# Editing a nanobody against a CMP/dCMP-type deaminase domain-containing protein

The target is a CMP/dCMP-type deaminase domain-containing protein: MITVLSDAAWGARENAHLHGKTAVGAAALSAQGNMYSGCNVEHRFRAHDVHAEVNALTSMTAAGDGPAVAIVIAAARERFTPCGSCLDWIFELGGPDCLVSFQGQPGGPVETLRADELMPHYPC

The starting nanobody, numbered sequentially along its chain: EVQLVESGGGLVQPGGSLRLSCAASGFTFSTSIMSWVRQAPGKGLEWIGRIFPDGFIIYNPSLKSLVTISRDNSKNTLYLQMNSLRAEDTATYYCARYDIYRGEFDYWGQGTTVTVSS

Folding the sequences together gives this model.
């Protein structure tokens, strides 16, 4: 499962629209067993950026699918976890048990935590 | 050419159990996402569950307590264990390969028929 989502996340990352330096890809797996990938789409007014995680999760919702049971995030960084805003969206469209995985390079080690392990005081 | 051949169907009494098998050939089974789908007489297709190459499984929530999907990559075989069978589980059961990028099943078996009747 993780390898399939990881490959899709790295592939989607190649389409990132950047004003900054960091390209991010994401791939979400729905409870129906379907995959939705996304990338960051940055705006010149950076407060309007669309994050890769949100792009993937909202694509799932737009297809009438959900909730998410897992999401993999891919970025060429030593460590990368979703920001608080993206974790909020992961709780909304996935839930506290949603698996959240990060990979810093293709084929590299994958770190996986549940959403509620990343934000344990999130008001469910 | 891709072949999927289901077996193990038949007549079973209510409350009974049955194990279905699907023999796969003509593709790399060990890297494929596989699924079971059923069709009751006069009804549409109902997805049962999907199993990833590593054994991770997503089930249809309405069937999760009744079924267990497994795979043996060394034998190129997909399995469906069904327990506590009811008359409404009477259906043709299909093995299918799932293309996760296209969101669809690209190859199907001919199906095996399960009849639950007293």
């Amino acid at each position: 499962m993780i390898t399939v989502l990881s490959d899709a996340a790295w592939g989607a990352r190649e389409n990132a629209h950047l004003h900054g330096k960091t390209a991010v890809g994401a791939a979400a797996l729905s409870a129906q067993g379907n995959m939705y990938s996304g990338c960051n789409v940055e705006h010149r007014f950076r407060a309007h950026d669309v994050h890769a995680e949100v792009n993937a999760l909202t694509s799932m919702t737009a297809a009438g699918d959900g909730p998410a049971v897992a999401i993999v995030i891919a970025a060429a960084r030593e460590r990368f976890t979703p920001c608080g805003s993206c974790l909020d969206w992961i709780f909304e469209l996935g839930g506290p048990d949603c698996l959240v995985s990060f990979q810093g390079q293709p084929g590299g080690p994958v770190e996986t935590l549940r959403a509620d392990e990343l934000m344990p005081h999130y008001p469910c | 050419e891709v072949q999927l051949v289901e077996s193990g169907g038949g007549l079973v009494q209510p409350g009974g159990s049955l194990r279905l098998s699907c023999a796969a050939s003509g593709f790399t089974f060990s890297t494929s996402i596989m699924s079971w789908v059923r069709q009751a007489p006069g009804k549409g297709l109902e997805w049962i569950g999907r199993i990833f190459p590593d054994g991770f499984i997503i089930y249809n929530p309405s069937l999760k307590s009744l079924v267990t999907i497994s795979r043996d990559n060394s034998k190129n075989t997909l399995y469906l264990q069904m327990n506590s069978l009811r008359a409404e589980d009477t259906a043709t059961y299909y093995c299918a390969r799932y293309d996760i990028y296209r969101g669809e099943f690209d190859y199907w078996g001919q199906g095996t028929t399960v009849t639950v009747s007293s």

Every structure and binding effect here is a computer prediction, not a measurement.

## Phe52Met and Ile58Tyr

In the binder's CDR2 loop, Phe52 rests on target Met1 and Leu29, and Ile58 on target Leu29 and Gly33. What happens with methionine and tyrosine in their places?

Result: Computed binding goes down sharply, and no reliable pose emerges. Losing a flat ring at one position and adding bulk at the other may spoil the fit around Leu29.

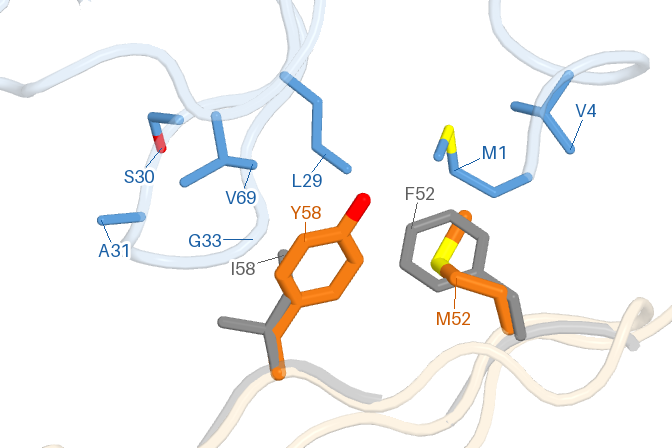
Phe52Met and Ile58Tyr are overlaid on the baseline pose near target Met1, Leu29 and Gly33, with old side chains gray, new ones orange and target residues blue. In every panel, a dashed line is a polar contact in that particular model; the text counts only contacts that most of the models share.

## Ile58Arg

The starting design remains the baseline. Can arginine take over from Ile58 against target Leu29 and Gly33?

Result: The modelled interface deteriorates badly, leaving the binder's placement uncertain. A long, charged side chain probably suits this nonpolar patch poorly.

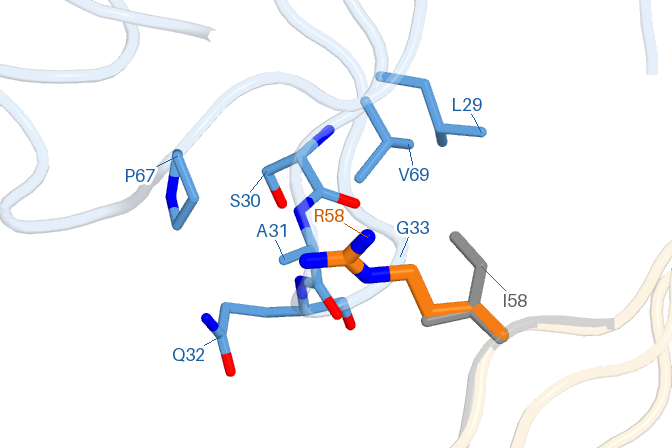
Ile58Arg is laid onto the baseline pose beside target Leu29 and Gly33.

## Tyr98Leu and Tyr101Phe

In the binder's CDR3, Tyr98 hydrogen-bonds to target Asn34, while Tyr101 leans on target Met35. How do leucine and phenylalanine compare?

Result: Computed binding goes far down, with no dependable pose. Both hydroxyls disappear, and leucine's inability to bond with Asn34 is one plausible cause.

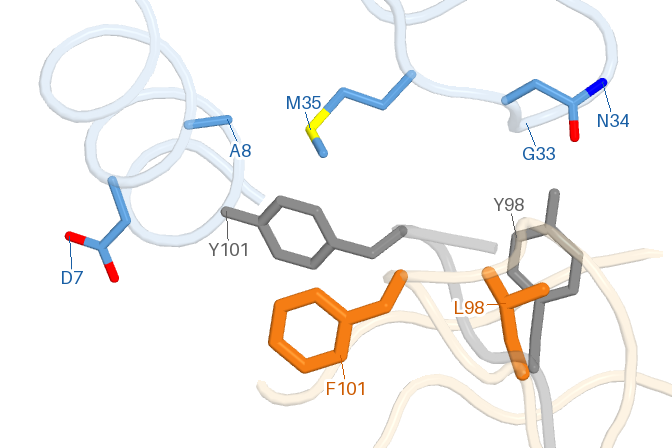
Tyr98Leu and Tyr101Phe are overlaid on the baseline pose near target Ala8, Asn34 and Met35.

## Ile57Val and Gly103Asn

Neither Ile57 in CDR2 nor Gly103 in CDR3 touches the target consistently. What comes of shortening the first and giving the second an amide side chain?

Result: The modelled interface improves, and this candidate becomes the baseline. Asn103 lies against target Asn34 and hydrogen-bonds to the target's Met35 backbone, while Val57 makes no lasting contact. Binder Phe52 also gains contact with target Val4, and Tyr101 with target Ala8. An amide pairs well with exposed backbone, which could explain the gain, though neither edit is tested alone.

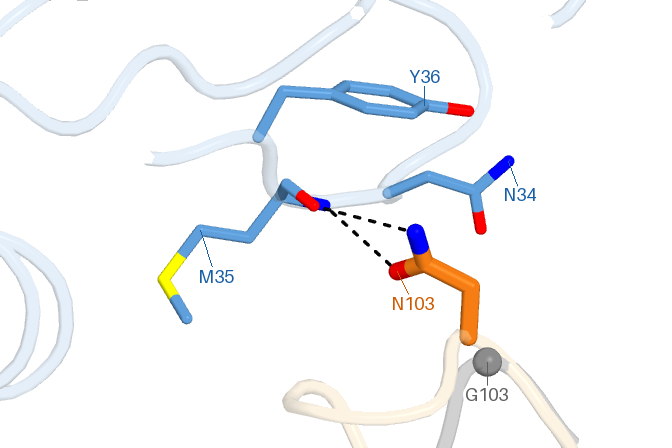
Gly103Asn is shown beside target Asn34, Met35 and Tyr36.

## Tyr98Leu and Asn103Gly

Binder Tyr98 and Asn103 both meet target Asn34, and Asn103 bonds to the neighbouring Met35 backbone. Can leucine and glycine serve here?

Result: Computed binding goes down steeply, and the model cannot place the binder reliably. The likely cost is two hydrogen bonds to the same target strand.

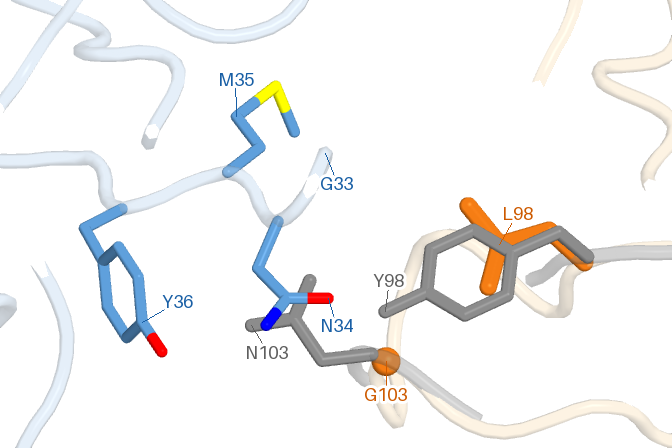
Tyr98Leu and Asn103Gly are mapped onto the baseline pose near target Asn34 and Met35.

## Asp54Gly and Asn103Tyr

Asp54 in CDR2 hydrogen-bonds to the backbone of target Met1, as Asn103 does to that of target Met35. What if they become glycine and tyrosine?

Result: The modelled interface deteriorates severely, with no clear pose. Glycine has no side chain to bond with, and tyrosine may be too large to replace the amide.

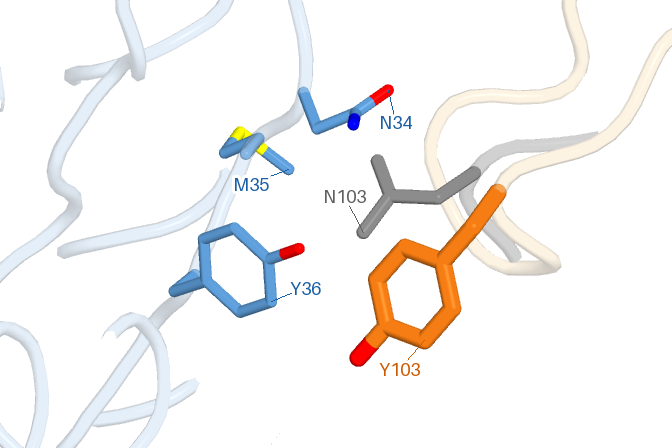
Asn103Tyr is overlaid on the baseline pose beside target Asn34, Met35 and Tyr36.

## Asp54Glu and Asn103Gly

With the same bonds to target Met1 and Met35 in play, how does the binder fare with a longer acid at 54 and glycine at 103?

Result: Computed binding goes down. Glu54 keeps the backbone bond and also rests against Met1, but Gly103 makes no steady contact, and binder Tyr101 loses target Ala8. The CDR3 losses seem the likelier cause, although glutamate may contribute.

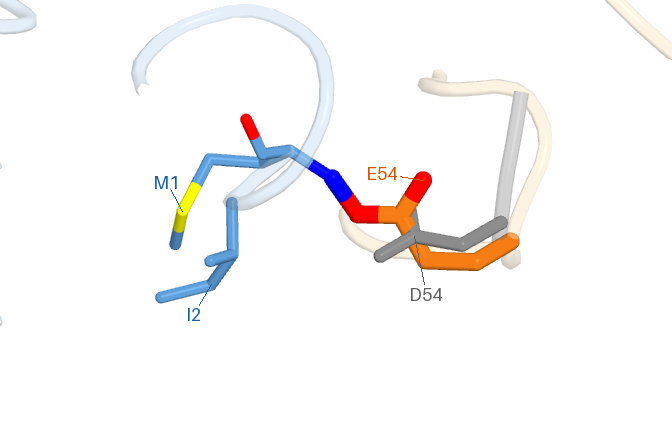
Asp54Glu appears next to target Met1 and Ile2.

## Tyr98Glu and Asn103Gly

Can glutamate stand in for binder Tyr98 at target Asn34, while glycine replaces Asn103 beside target Asn34 and Met35?

Result: The modelled interface deteriorates greatly, and no trustworthy pose remains. Glutamate can accept hydrogen bonds but is shorter than tyrosine and charged, which may compound the loss of the amide.

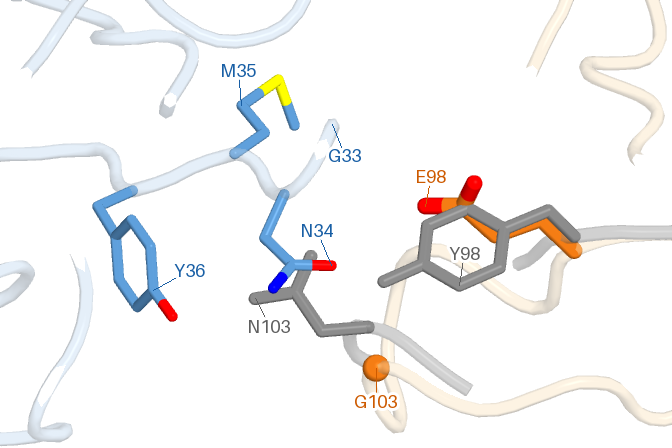
Tyr98Glu and Asn103Gly are laid onto the baseline pose near target Asn34 and Met35.

## Ile33Leu and Ile100Leu

Ile33 in CDR1 only grazes target Val4, while Ile100 in CDR3 sits against target Val4 and Met35. What does leucine do at both positions?

Result: Computed binding goes up, and both edits enter the baseline. Leu33 still just brushes Val4, while Leu100 keeps Met35 and trades Val4 for target Asn34. Leucine is similarly hydrophobic but branches farther from the backbone, perhaps fitting the target strand better. Either edit could be responsible.

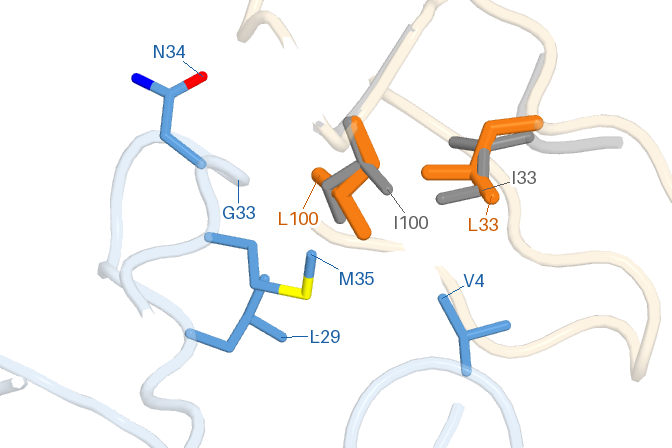
Ile33Leu and Ile100Leu are shown with target Val4, Asn34 and Met35.

## Asp54Leu

Binder Asp54 bonds to the backbone of target Met1. Would nonpolar leucine suit a spot beside methionine?

Result: Computed binding goes down markedly, without a convincing pose. This lone edit suggests that the position needs a hydrogen-bond acceptor, however greasy the neighbouring side chain is.

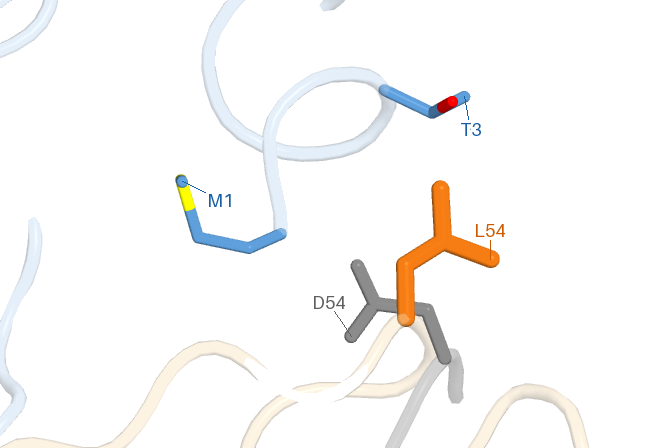
Asp54Leu is drawn near target Met1 and Thr3.

## Phe56Ile and Ile58Leu

In CDR2, Phe56 covers target Met1, and Ile58 spans target Leu29 and Gly33. What follows when both change shape but stay hydrophobic?

Result: The modelled interface deteriorates substantially. Ile56 still meets Met1, but Leu58 keeps only Leu29, and binder Phe52 loses target Val4. Shape appears to matter here as well as hydrophobicity.

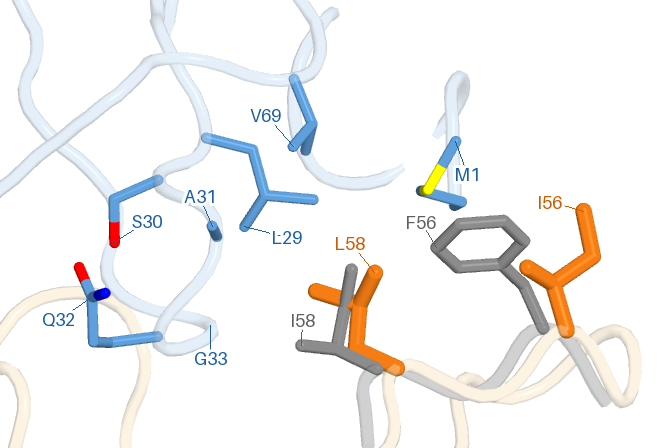
Phe56Ile and Ile58Leu appear with target Met1, Leu29 and Gly33.

## Leu100Ser and Asn103Gly

Binder Leu100 and Asn103 both engage target Asn34 and Met35. How do the smaller serine and glycine fare?

Result: Computed binding goes down heavily, and the pose is unresolved. Shrinking both side chains probably leaves too little against this strand.

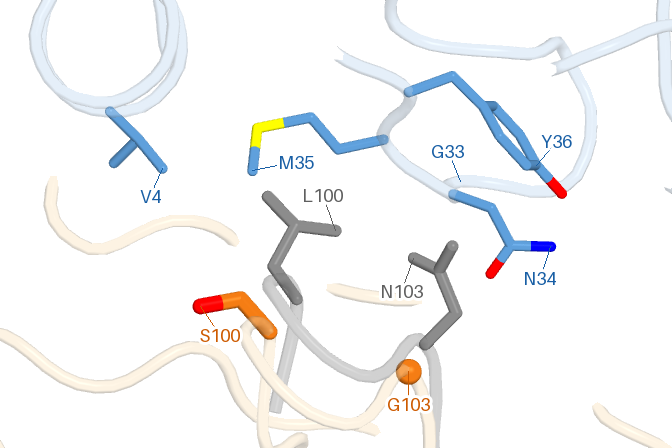
Leu100Ser and Asn103Gly are overlaid on the baseline pose near target Asn34 and Met35.

## Asp54Tyr and Ile58Trp

Binder Asp54 bonds to target Met1, and Ile58 touches target Leu29 and Gly33. What do large aromatic rings offer here?

Result: The modelled interface deteriorates sharply, with no credible placement. Tyrosine may miss the backbone bond, and tryptophan may crowd the strand.

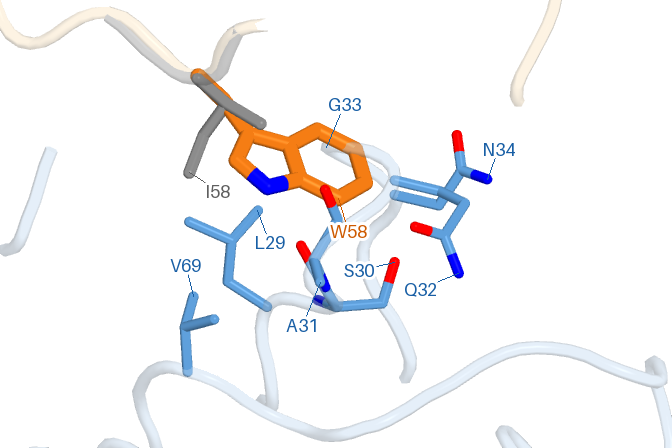
Ile58Trp is mapped onto the baseline pose beside target Leu29 and Gly33.

## Arg50His and Phe52Tyr

In CDR2, Arg50 hydrogen-bonds to the backbone of target Gln32 and Gly33, while Phe52 contacts target Met1, Val4 and Leu29. Can their chemical relatives substitute?

Result: Computed binding goes far down, and no pose is secure. Histidine probably lacks arginine's reach, while tyrosine would bring a hydroxyl into nonpolar surroundings.

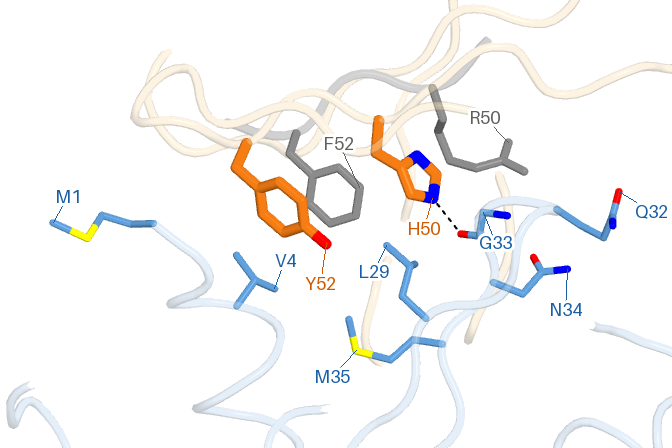
Arg50His and Phe52Tyr are shown with target Met1, Val4, Leu29, Gln32 and Gly33.

## Leu100Ser and Glu104Arg

Binder Leu100 rests on target Asn34 and Met35, whereas Glu104, also in CDR3, has no regular partner. What happens with serine at 100 and a reversed charge at 104?

Result: The modelled interface deteriorates badly, leaving no dependable pose. Both Ser100 candidates fare alike, suggesting a cost from lost hydrophobic packing, but each carries a second edit.

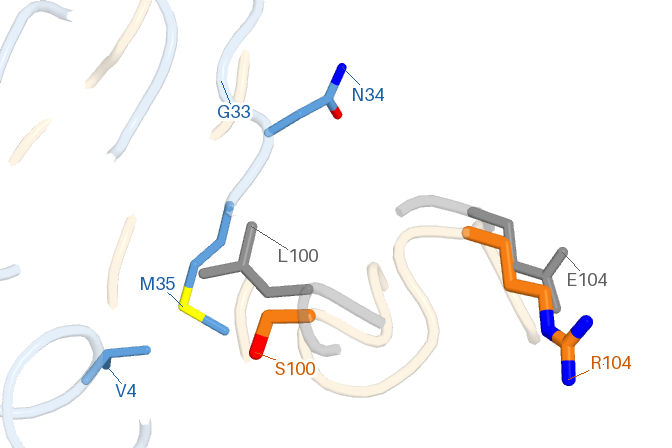
Leu100Ser and Glu104Arg are laid onto the baseline pose near target Asn34 and Met35.

## Leu33Val

Binder Leu33 makes only glancing contact with target Val4. What does trimming it to valine do?

Result: Computed binding goes up, making this candidate the baseline. Val33 has no steady target contact, and binder Arg50 loses its backbone bond to target Gln32. The gain belongs to this edit, but the contacts do not explain it.

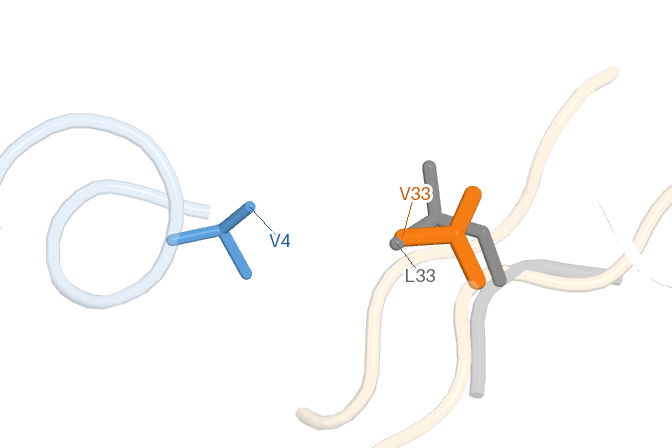
Leu33Val is drawn with target Val4.

## Ile58Phe and Asn103Gly

Binder Ile58 lies on target Leu29 and Gly33, and Asn103 meets target Asn34 and Met35. How does a ring at 58 combine with glycine at 103?

Result: Computed binding goes down steeply, with no reliable pose. The ring may fit poorly where isoleucine sits, while glycine gives up the amide's hydrogen bond.

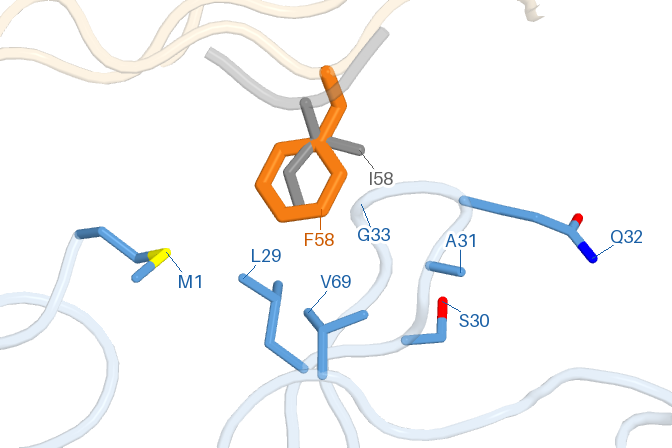
Ile58Phe appears beside target Leu29, Gly33 and Val69.

## Arg50Tyr and Phe52Leu

Binder Arg50 now touches target Gly33 and bonds to its backbone, and Phe52 sits among target Met1, Val4 and Leu29. What if the first gains a ring and the second loses one?

Result: The modelled interface deteriorates severely, and the binder's position is uncertain. Tyrosine may not reproduce arginine's bonding geometry, and leucine offers less surface than phenylalanine.

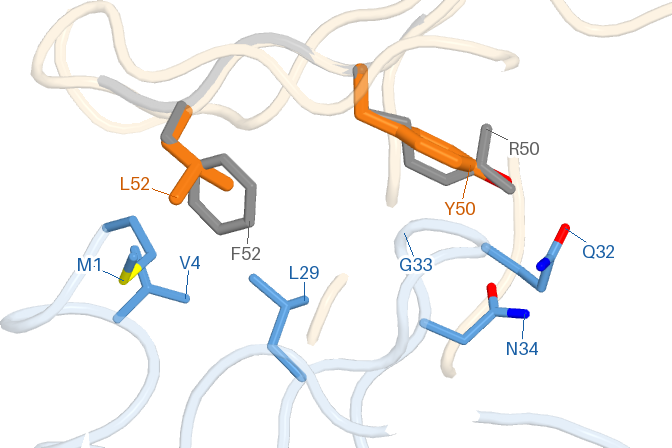
Arg50Tyr and Phe52Leu are overlaid on the baseline pose near target Met1, Val4, Leu29 and Gly33.

## What this target wants from a binder

The best design carries Ile33Val, Ile57Val, Ile100Leu and Gly103Asn. Its computed binding is far above the start's, and its interface is predicted with moderate confidence.

Its sequence: EVQLVESGGGLVQPGGSLRLSCAASGFTFSTSVMSWVRQAPGKGLEWIGRIFPDGFVIYNPSLKSLVTISRDNSKNTLYLQMNSLRAEDTATYYCARYDLYRNEFDYWGQGTTVTVSS

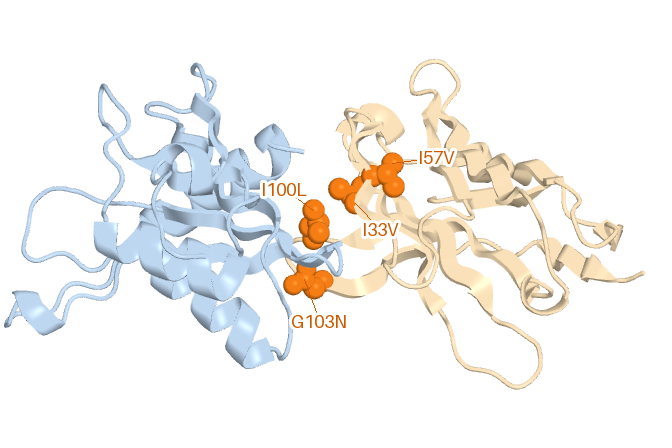
The final complex shows the target in pale blue and the binder in pale orange, with side chains that differ from the start as orange spheres.

The predictions favor closely fitted hydrophobic side chains over target Met1, Val4 and Leu29: aromatic Phe52 and Phe56, branched Ile58, and Pro53. In CDR3, Leu100 and Tyr101 cover target Met35, while framework Trp47 rests on target Gln32. Valine is preferred to leucine at binder position 33.

They also favor polar side chains that reach the target's backbone: Arg50 to target Gly33, Asp54 to target Met1, and Asn103 to target Met35. Binder Tyr98 adds a hydrogen bond to target Asn34.

The clearest things to avoid are arginine at binder position 58 and leucine at 54, each tested alone. Paired edits also argue against rings at 58, replacing Arg50, Phe52 or Tyr98, and shrinking positions 100 and 103.